Scientist: The target is a DUF4174 domain-containing protein from Paracoccaceae, possibly just one domain of it, and the design is a 67-residue minibinder.

The target sequence is MKFVTSILFTALCATHVVASDADTIFLDVTPSTDIGAYEWQNRVLVVFANSDRDPRLQDQLAMINEEVEALRERDVVVAIDTNPAMKSKLRTTFRPHGFMILLIGKDGHKALRKPFPWDIREISRTIDKMPMRQQEMRQDN

The binder starts as GIGEYYDKDDYYYFYDRESGRWYYIRLEELNRRFMEYVKEQGVDEEDENQNYDKYLELFLEYLARQQ

The two are predicted to dock like this:
Amino acid sequence: MKFVTSILFTALCATHVVASDADTIFLDVTPSTDIGAYEWQNRVLVVFANSDRDPRLQDQLAMINEEVEALRERDVVVAIDTNPAMKSKLRTTFRPHGFMILLIGKDGHKALRKPFPWDIREISRTIDKMPMRQQEMRQDN
Amino acid sequence: GIGEYYDKDDYYYFYDRESGRWYYIRLEELNRRFMEYVKEQGVDEEDENQNYDKYLELFLEYLARQQ
């Protein structure tokens, strides 16, 4: 019976529907990306570097990838911008120099700026002091 | 004020409109001296975070005036 075999084969193909397609916290950054679109919804961790080979960028990305769940729990999305020549809206808005990270609250408040990599635990502590974060934790939703 | 600027490799380039000249500085030195400048000006962390672009511009103007 061909259809029974086909159904079984289709079920096997469906097993590659992947948990690895889980929500990514990384934004698709384009020249027109505007963090104002995330106001009242997400906190934004913006990471600027002058190239994708910058060792500080590599260190920061490694820390982020080890602590994705801590960032996701806090509604953080990550915007990476590694091409100064593109003169993206992110760069014209924030005017970075060299490697720089910014943490932007849901209200647009610039809560943290570092010209060097910063530990996700420290970023999380900064977020957890925000009144809106404390309210979110009380509401459990 | 400071006009056009860009990062390239390990250098930061900026145009000072008052002098009409381009300047450059290594990014590592820029970072170090900017941190020192904001401390010397008594700028607290909150003020620096909200007004980073203002303080960077003031600092670049300061660099352009140095001998």

Where does it sit?

Colleague: On a patch of loops and strands rich in basic side chains, mainly the target's R95 to M100 and H109 to P115. All structures and binding effects here come from computation rather than experiment. Each round is compared with the baseline, the best design so far.

Scientist: What does D to G at binder position 9 do?

Colleague: D9, in a loop, only grazes the target's N50, and predicted affinity is essentially unchanged. The glycine's backbone hydrogen bonds to N50, but the side chain seems to matter little. The baseline stays.

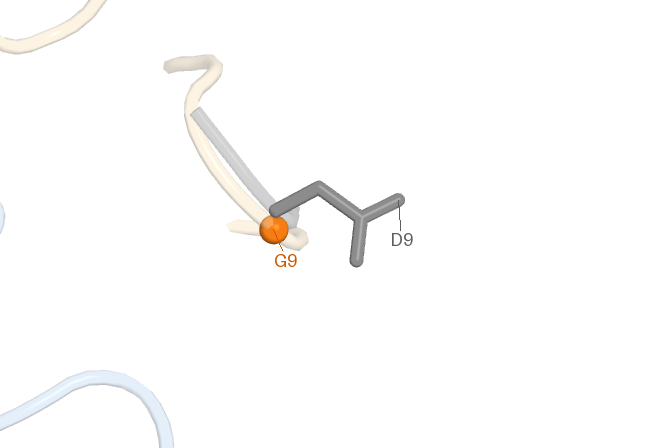
D to G at position 9, with no target residue near enough to draw; close-ups show old side chains in gray, new ones in orange and target residues in blue. Dashes in these pictures mark polar contacts in a single prediction; a bond that most other predictions lack is treated as absent in the text.

Scientist: And E to Y at position 48, in the second helix?

Colleague: E48 forms a salt bridge with the target's R113. The mutation is predicted to strengthen binding and joins the baseline. Tyrosine lies against R113, whose flat, charged tip probably suits an aromatic ring. The binder's L56 also reaches the target's H97, while its F34 lets go.

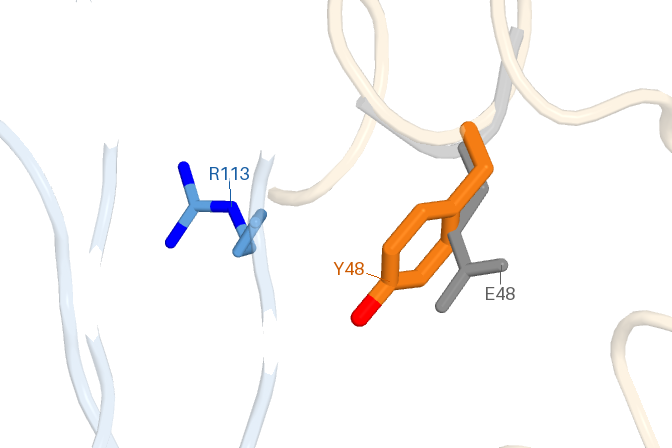
E to Y at position 48, with the target's R113.

Scientist: How about N to H at position 31, in the first helix?

Colleague: N31 hydrogen bonds to the target's H97. Predicted affinity is lower, so N31 stays. Histidine rests against the target's P115 but loses the hydrogen bond, apparently a poor trade.

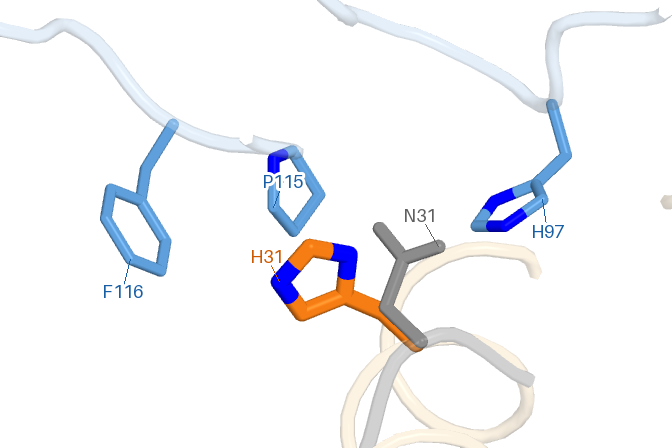
N to H at position 31, with the target's H97, P115 and F116.

Scientist: What about E to R at position 46 with Q to K at position 50?

Colleague: Both second-helix residues hydrogen bond to the target's H109, and Q50 also lies against H109 and K110, bonding to the latter's backbone. This variant is far less likely to bind, by the model, and is dropped. No reliable pose emerges. Added positive charge near the target's K110 may be repelled, though the mutations' effects can't be separated.

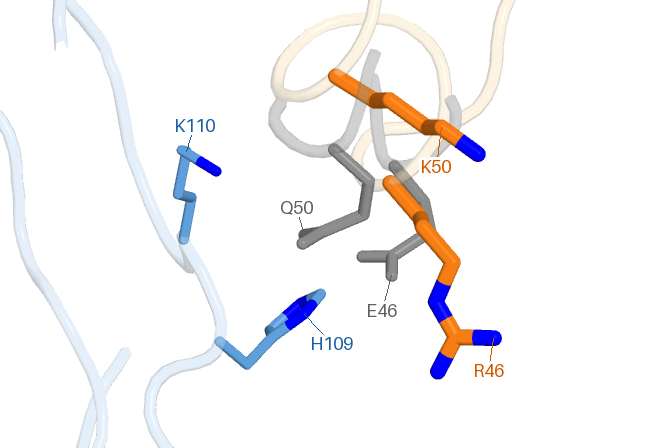
E to R at position 46 and Q to K at position 50, with the target's H109 and K110.

Scientist: And E to T at position 46 alone?

Colleague: This replaces the glutamate bonded to the target's H109. It is expected to reduce affinity sharply, so E46 remains. Threonine makes no lasting contact, probably being too short, and the binder's Q50 stops nestling against the target's K110.

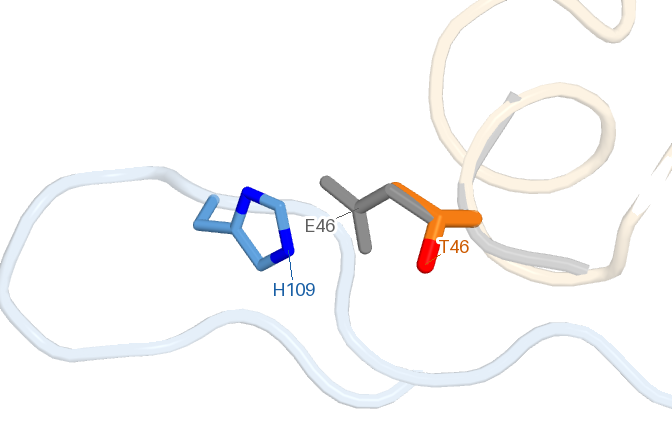
E to T at position 46, with the target's H109.

Scientist: What comes of Y to L at position 12 with L to F at position 56?

Colleague: The binder's Y12, in the second strand, and L56, in the second helix, both lean on the target's H97. The pair is superior by the score and is kept. Both replacements still touch H97. The binder's N31 adds a bond to H97's backbone and, with M35, meets the target's P115, although the binder's E45 loses its salt bridge to the target's K114. The fit around H97 may be snugger, but neither mutation can take sole credit.

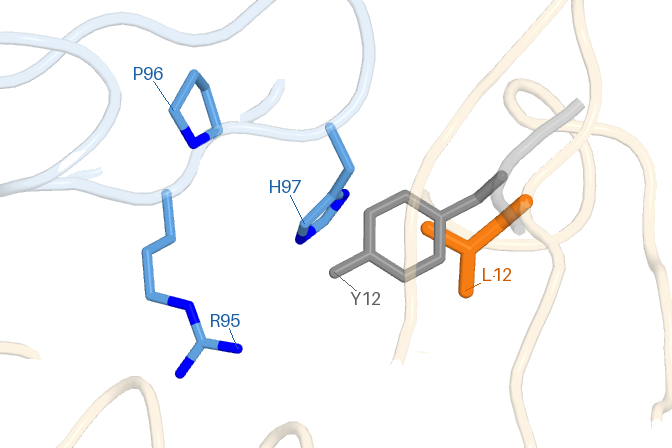
Y to L at position 12, with the target's R95, P96 and H97.

Scientist: Next, L to F at position 12 with N to I at position 31?

Colleague: L12 touches the target's H97, while N31 hydrogen bonds to it and touches P115. Together the mutations are predicted to weaken binding, and neither is kept. Phenylalanine still meets H97 and isoleucine P115, but isoleucine's side chain cannot hydrogen bond. That is a plausible cost, though position 12 may contribute.

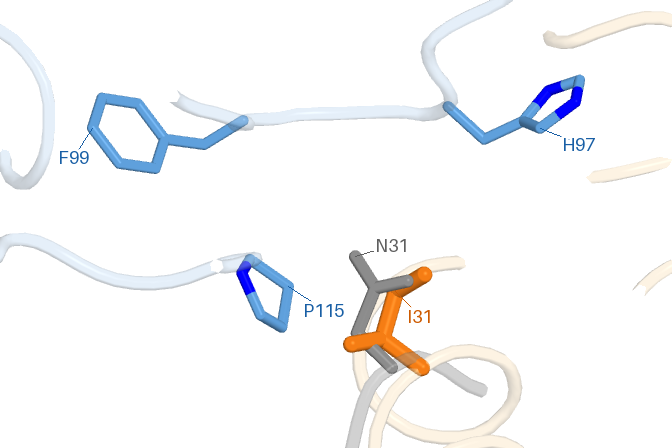
N to I at position 31, with the target's H97, F99 and P115.

Scientist: What does N to H at position 31 do on the current baseline?

Colleague: N31 here bonds to both the side chain and backbone of the target's H97 and touches P115. Predicted affinity is higher, and H31 is adopted. It bonds to the backbone of the target's P96 and H97 and keeps P115, while the binder's D7 shifts onto H97. The same mutation scored lower before, so the changes at binder positions 12 and 56 presumably let it sit differently.

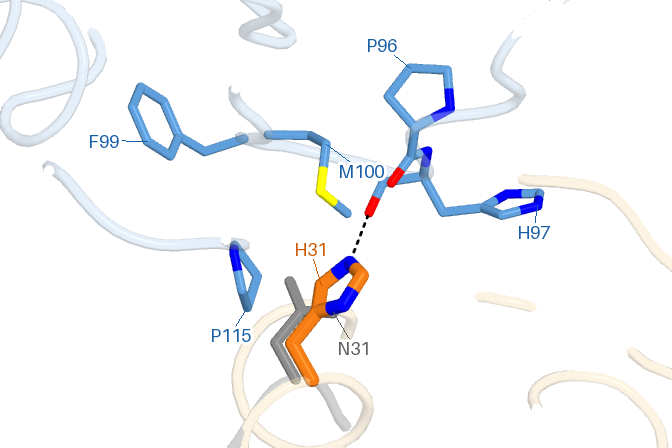
N to H at position 31, with the target's P96, H97, F99, M100 and P115.

Scientist: And L to P at position 12?

Colleague: L12 sits against the target's H97. The variant is far inferior by the score and is discarded. Proline has no stable contact, and the binder's Y5 and D7 lose their bonds to the target's R95 and H97, respectively. Lacking a backbone NH, proline probably distorts the strand.

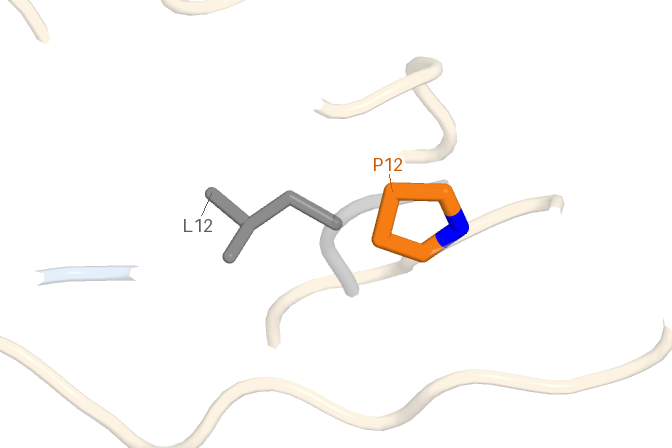
L to P at position 12, with the old binder overlaid on the new pose and no target residue near enough to draw.

Scientist: How does E to G at position 28 with Y to H at position 52 fare?

Colleague: E28, in the first helix, brushes the target's R56, and Y52, in the second, lies against the target's M100 and R113. Predicted affinity is much lower, so the baseline holds. Glycine makes no lasting contact, and histidine bonds to R113 but misses M100. The smaller ring, a helix loosened by glycine, or both could be responsible.

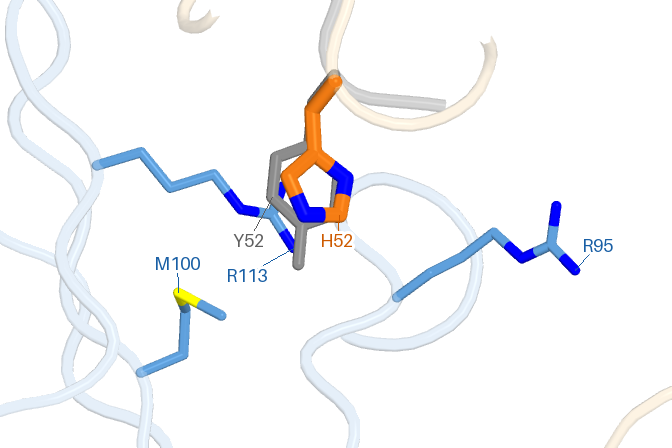
Y to H at position 52, with the target's R95, M100 and R113.

Scientist: What about H to Q at position 31?

Colleague: H31 bonds to the backbone of the target's P96 and H97 and touches P115. With glutamine the design is more likely to bind, by the model, and becomes the baseline. Q31 keeps all those contacts, and the binder's L27, Q50 and D53 settle against the target's G98, K110 and R95, respectively. Perhaps a flexible amide makes the same bonds while letting the helices seat better.

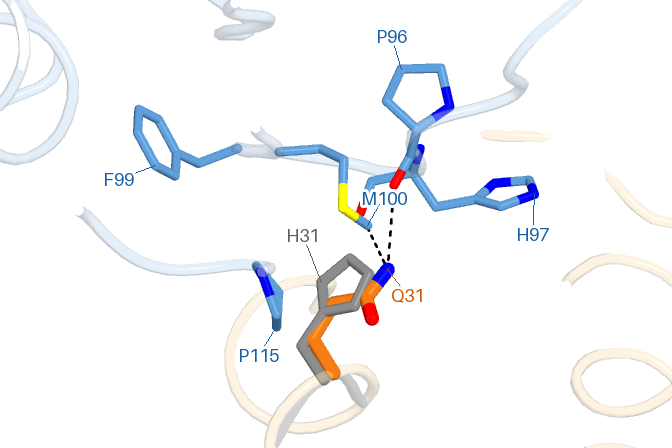
H to Q at position 31, with the target's P96, H97, F99, M100 and P115.

Scientist: Then D to R at position 10 with F to Y at position 56?

Colleague: The binder's D10, in a loop, skims the target's N50, and its F56 rests on the target's H97. The pair is predicted to weaken binding greatly and is set aside. Arginine finds no steady partner, tyrosine still meets H97, and the binder's D7 loses H97. Either the positive charge or the added hydroxyl might disturb that region.

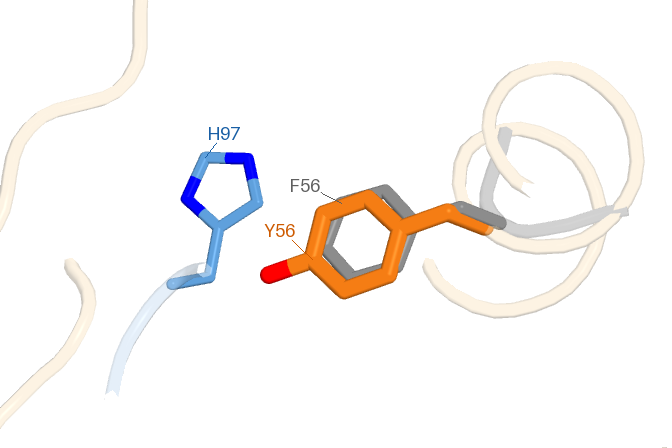
F to Y at position 56, with the target's H97.

Scientist: And E to P at position 28 with E to Q at position 46?

Colleague: E28 has only a glancing contact with the target's R56, while E46 bonds to the target's H109. The variant is inferior by the score and isn't kept. Proline still grazes R56, and glutamine merely brushes the target's H109 and K110. Position 46 may need its charge as well as its length, though proline could also strain the first helix.

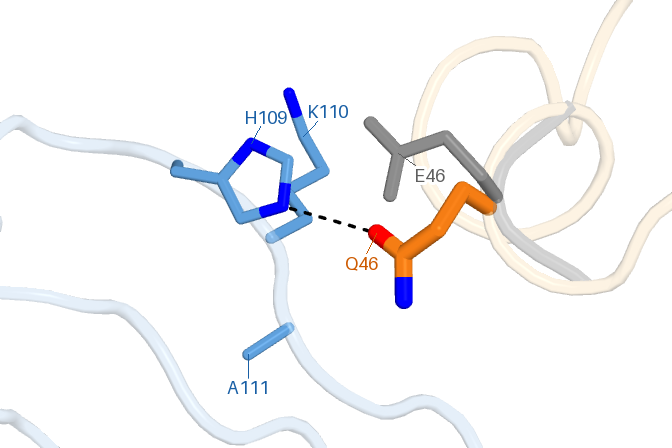
E to Q at position 46, with the target's H109, K110 and A111.

Scientist: What happens with N to H at position 49?

Colleague: N49, in the second helix, bonds to the backbone of the target's A111 and R113 and touches L112. The mutation is expected to reduce affinity substantially, so N49 stays. Histidine touches everything from the target's K110 to R113 but keeps only the A111 bond, and the binder's E45 and Y48 lose their partners. A small amide seems to match this strand better than a ring.

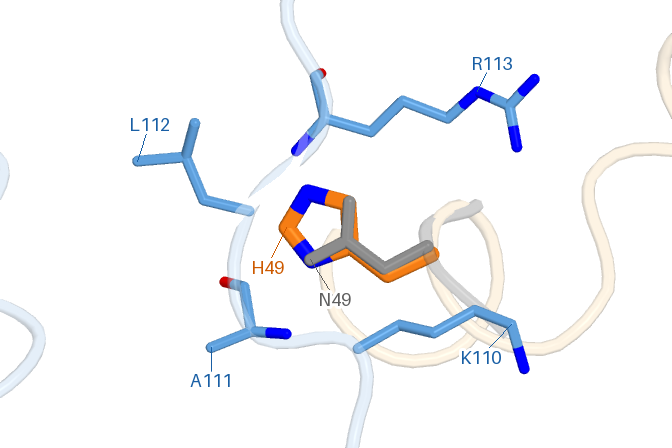
N to H at position 49, with the target's K110, A111, L112 and R113.

Scientist: How about D to R at position 7, in the first strand?

Colleague: D7 lies against the target's H97 and hydrogen bonds to it. The variant is much less likely to bind, by the model, and is dropped. It has no dependable pose, but a long, positive side chain plausibly fits poorly where a short acid sat.

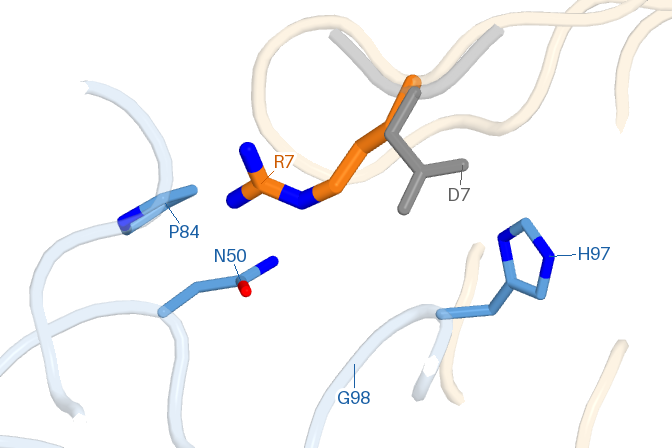
D to R at position 7, with the variant overlaid on the earlier pose beside the target's N50, P84, H97 and G98.

Scientist: And Q to E at position 31?

Colleague: Q31 bonds to the backbone of the target's P96 and H97 and touches P115. Predicted affinity is far lower, so Q31 remains. Glutamate turns to a salt bridge with the target's R56 and a bond to F99's backbone, while the binder's L27 loses the target's H97 and G98. Glutamate cannot donate hydrogen bonds to backbone carbonyls, which probably outweighs the new charge pairing.

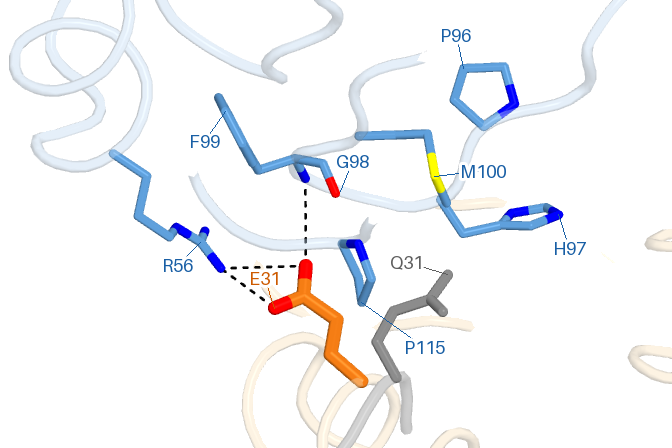
Q to E at position 31, with the target's R56, P96 to M100, and P115.

Scientist: What does D to Y at position 7 do?

Colleague: It replaces the aspartate bonded to the target's H97 and is predicted to weaken binding markedly. D7 stays. Tyrosine touches H97 but bonds to the backbone of the target's P96, a bond the binder's Q31 loses, and its L27 comes away. As with arginine, bulk may crowd this loop.

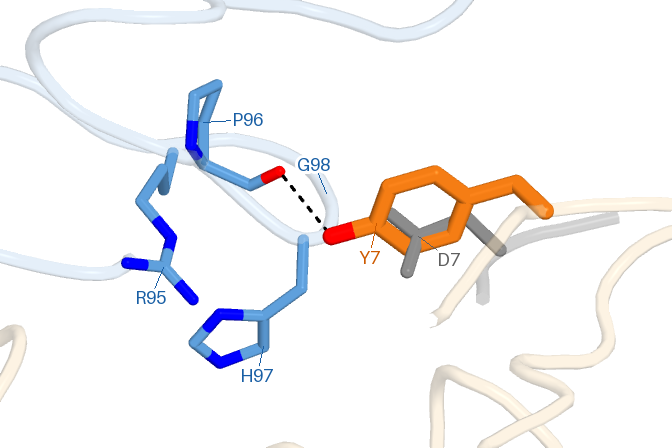
D to Y at position 7, with the target's R95, P96, H97 and G98.

Scientist: And L to E at position 12?

Colleague: By now L12 only just reaches the target's H97. The mutation is expected to reduce affinity greatly and isn't kept. Glutamate is equally marginal there, yet the binder's Y5 loses the target's R95, and its D7 no longer bonds to H97. As with proline, the effect looks indirect, suggesting that leucine helps position the neighboring strand.

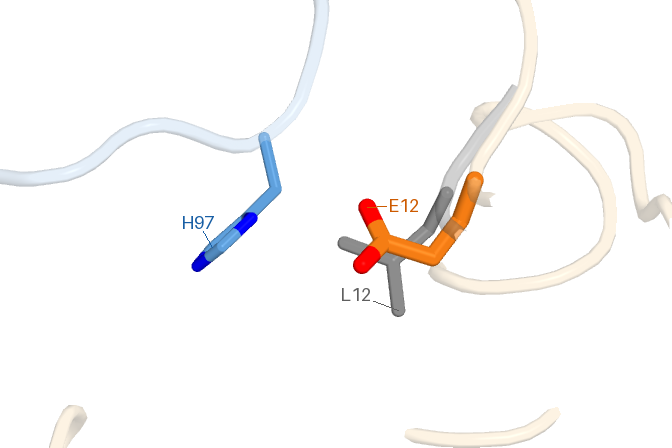
L to E at position 12, with the target's H97.

Scientist: Which design is best overall?

Colleague: The one with Y to L at position 12, N to Q at position 31, E to Y at position 48 and L to F at position 56. Its predicted affinity is far higher than the starting design's, and its interface is modelled with confidence.

Its sequence is GIGEYYDKDDYLYFYDRESGRWYYIRLEELQRRFMEYVKEQGVDEEDYNQNYDKYFELFLEYLARQQ

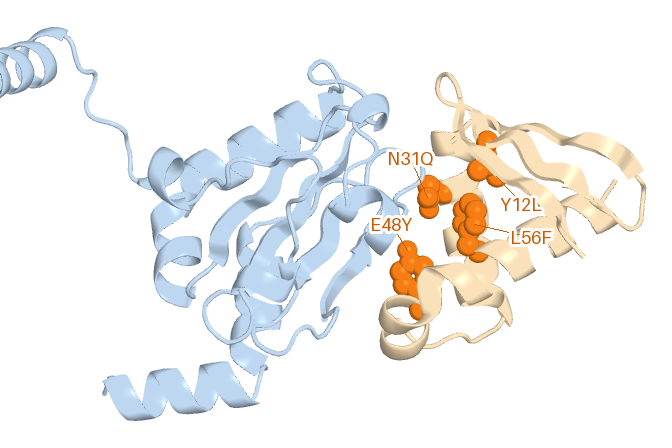
The final complex, with the target in pale blue, the binder in pale orange and side chains that differ from the start as orange spheres.

Scientist: So what does this target want from a binder?

Colleague: The predictions favor surrounding the target's H97 with the binder's Y5, L27, F56 and a short acid at position 7, supported by leucine at position 12. Binder position 31 does best with a neutral hydrogen-bond donor, glutamine, reaching that loop's backbone.

Along the target's H109 to K114, they favor glutamate at binder position 46 for H109, amides at 49 and 50 for the backbone, and tyrosines at 48 and 52 against R113. The binder's E45 and D53 pair with the target's K114 and R95.

They disfavor added positive charge near this basic site, bulk at binder positions 7 and 49, and proline or glutamate at 12. Acids aren't favored everywhere, though: at binder positions 31 and 48, a neutral side chain scores better than a glutamate making a salt bridge.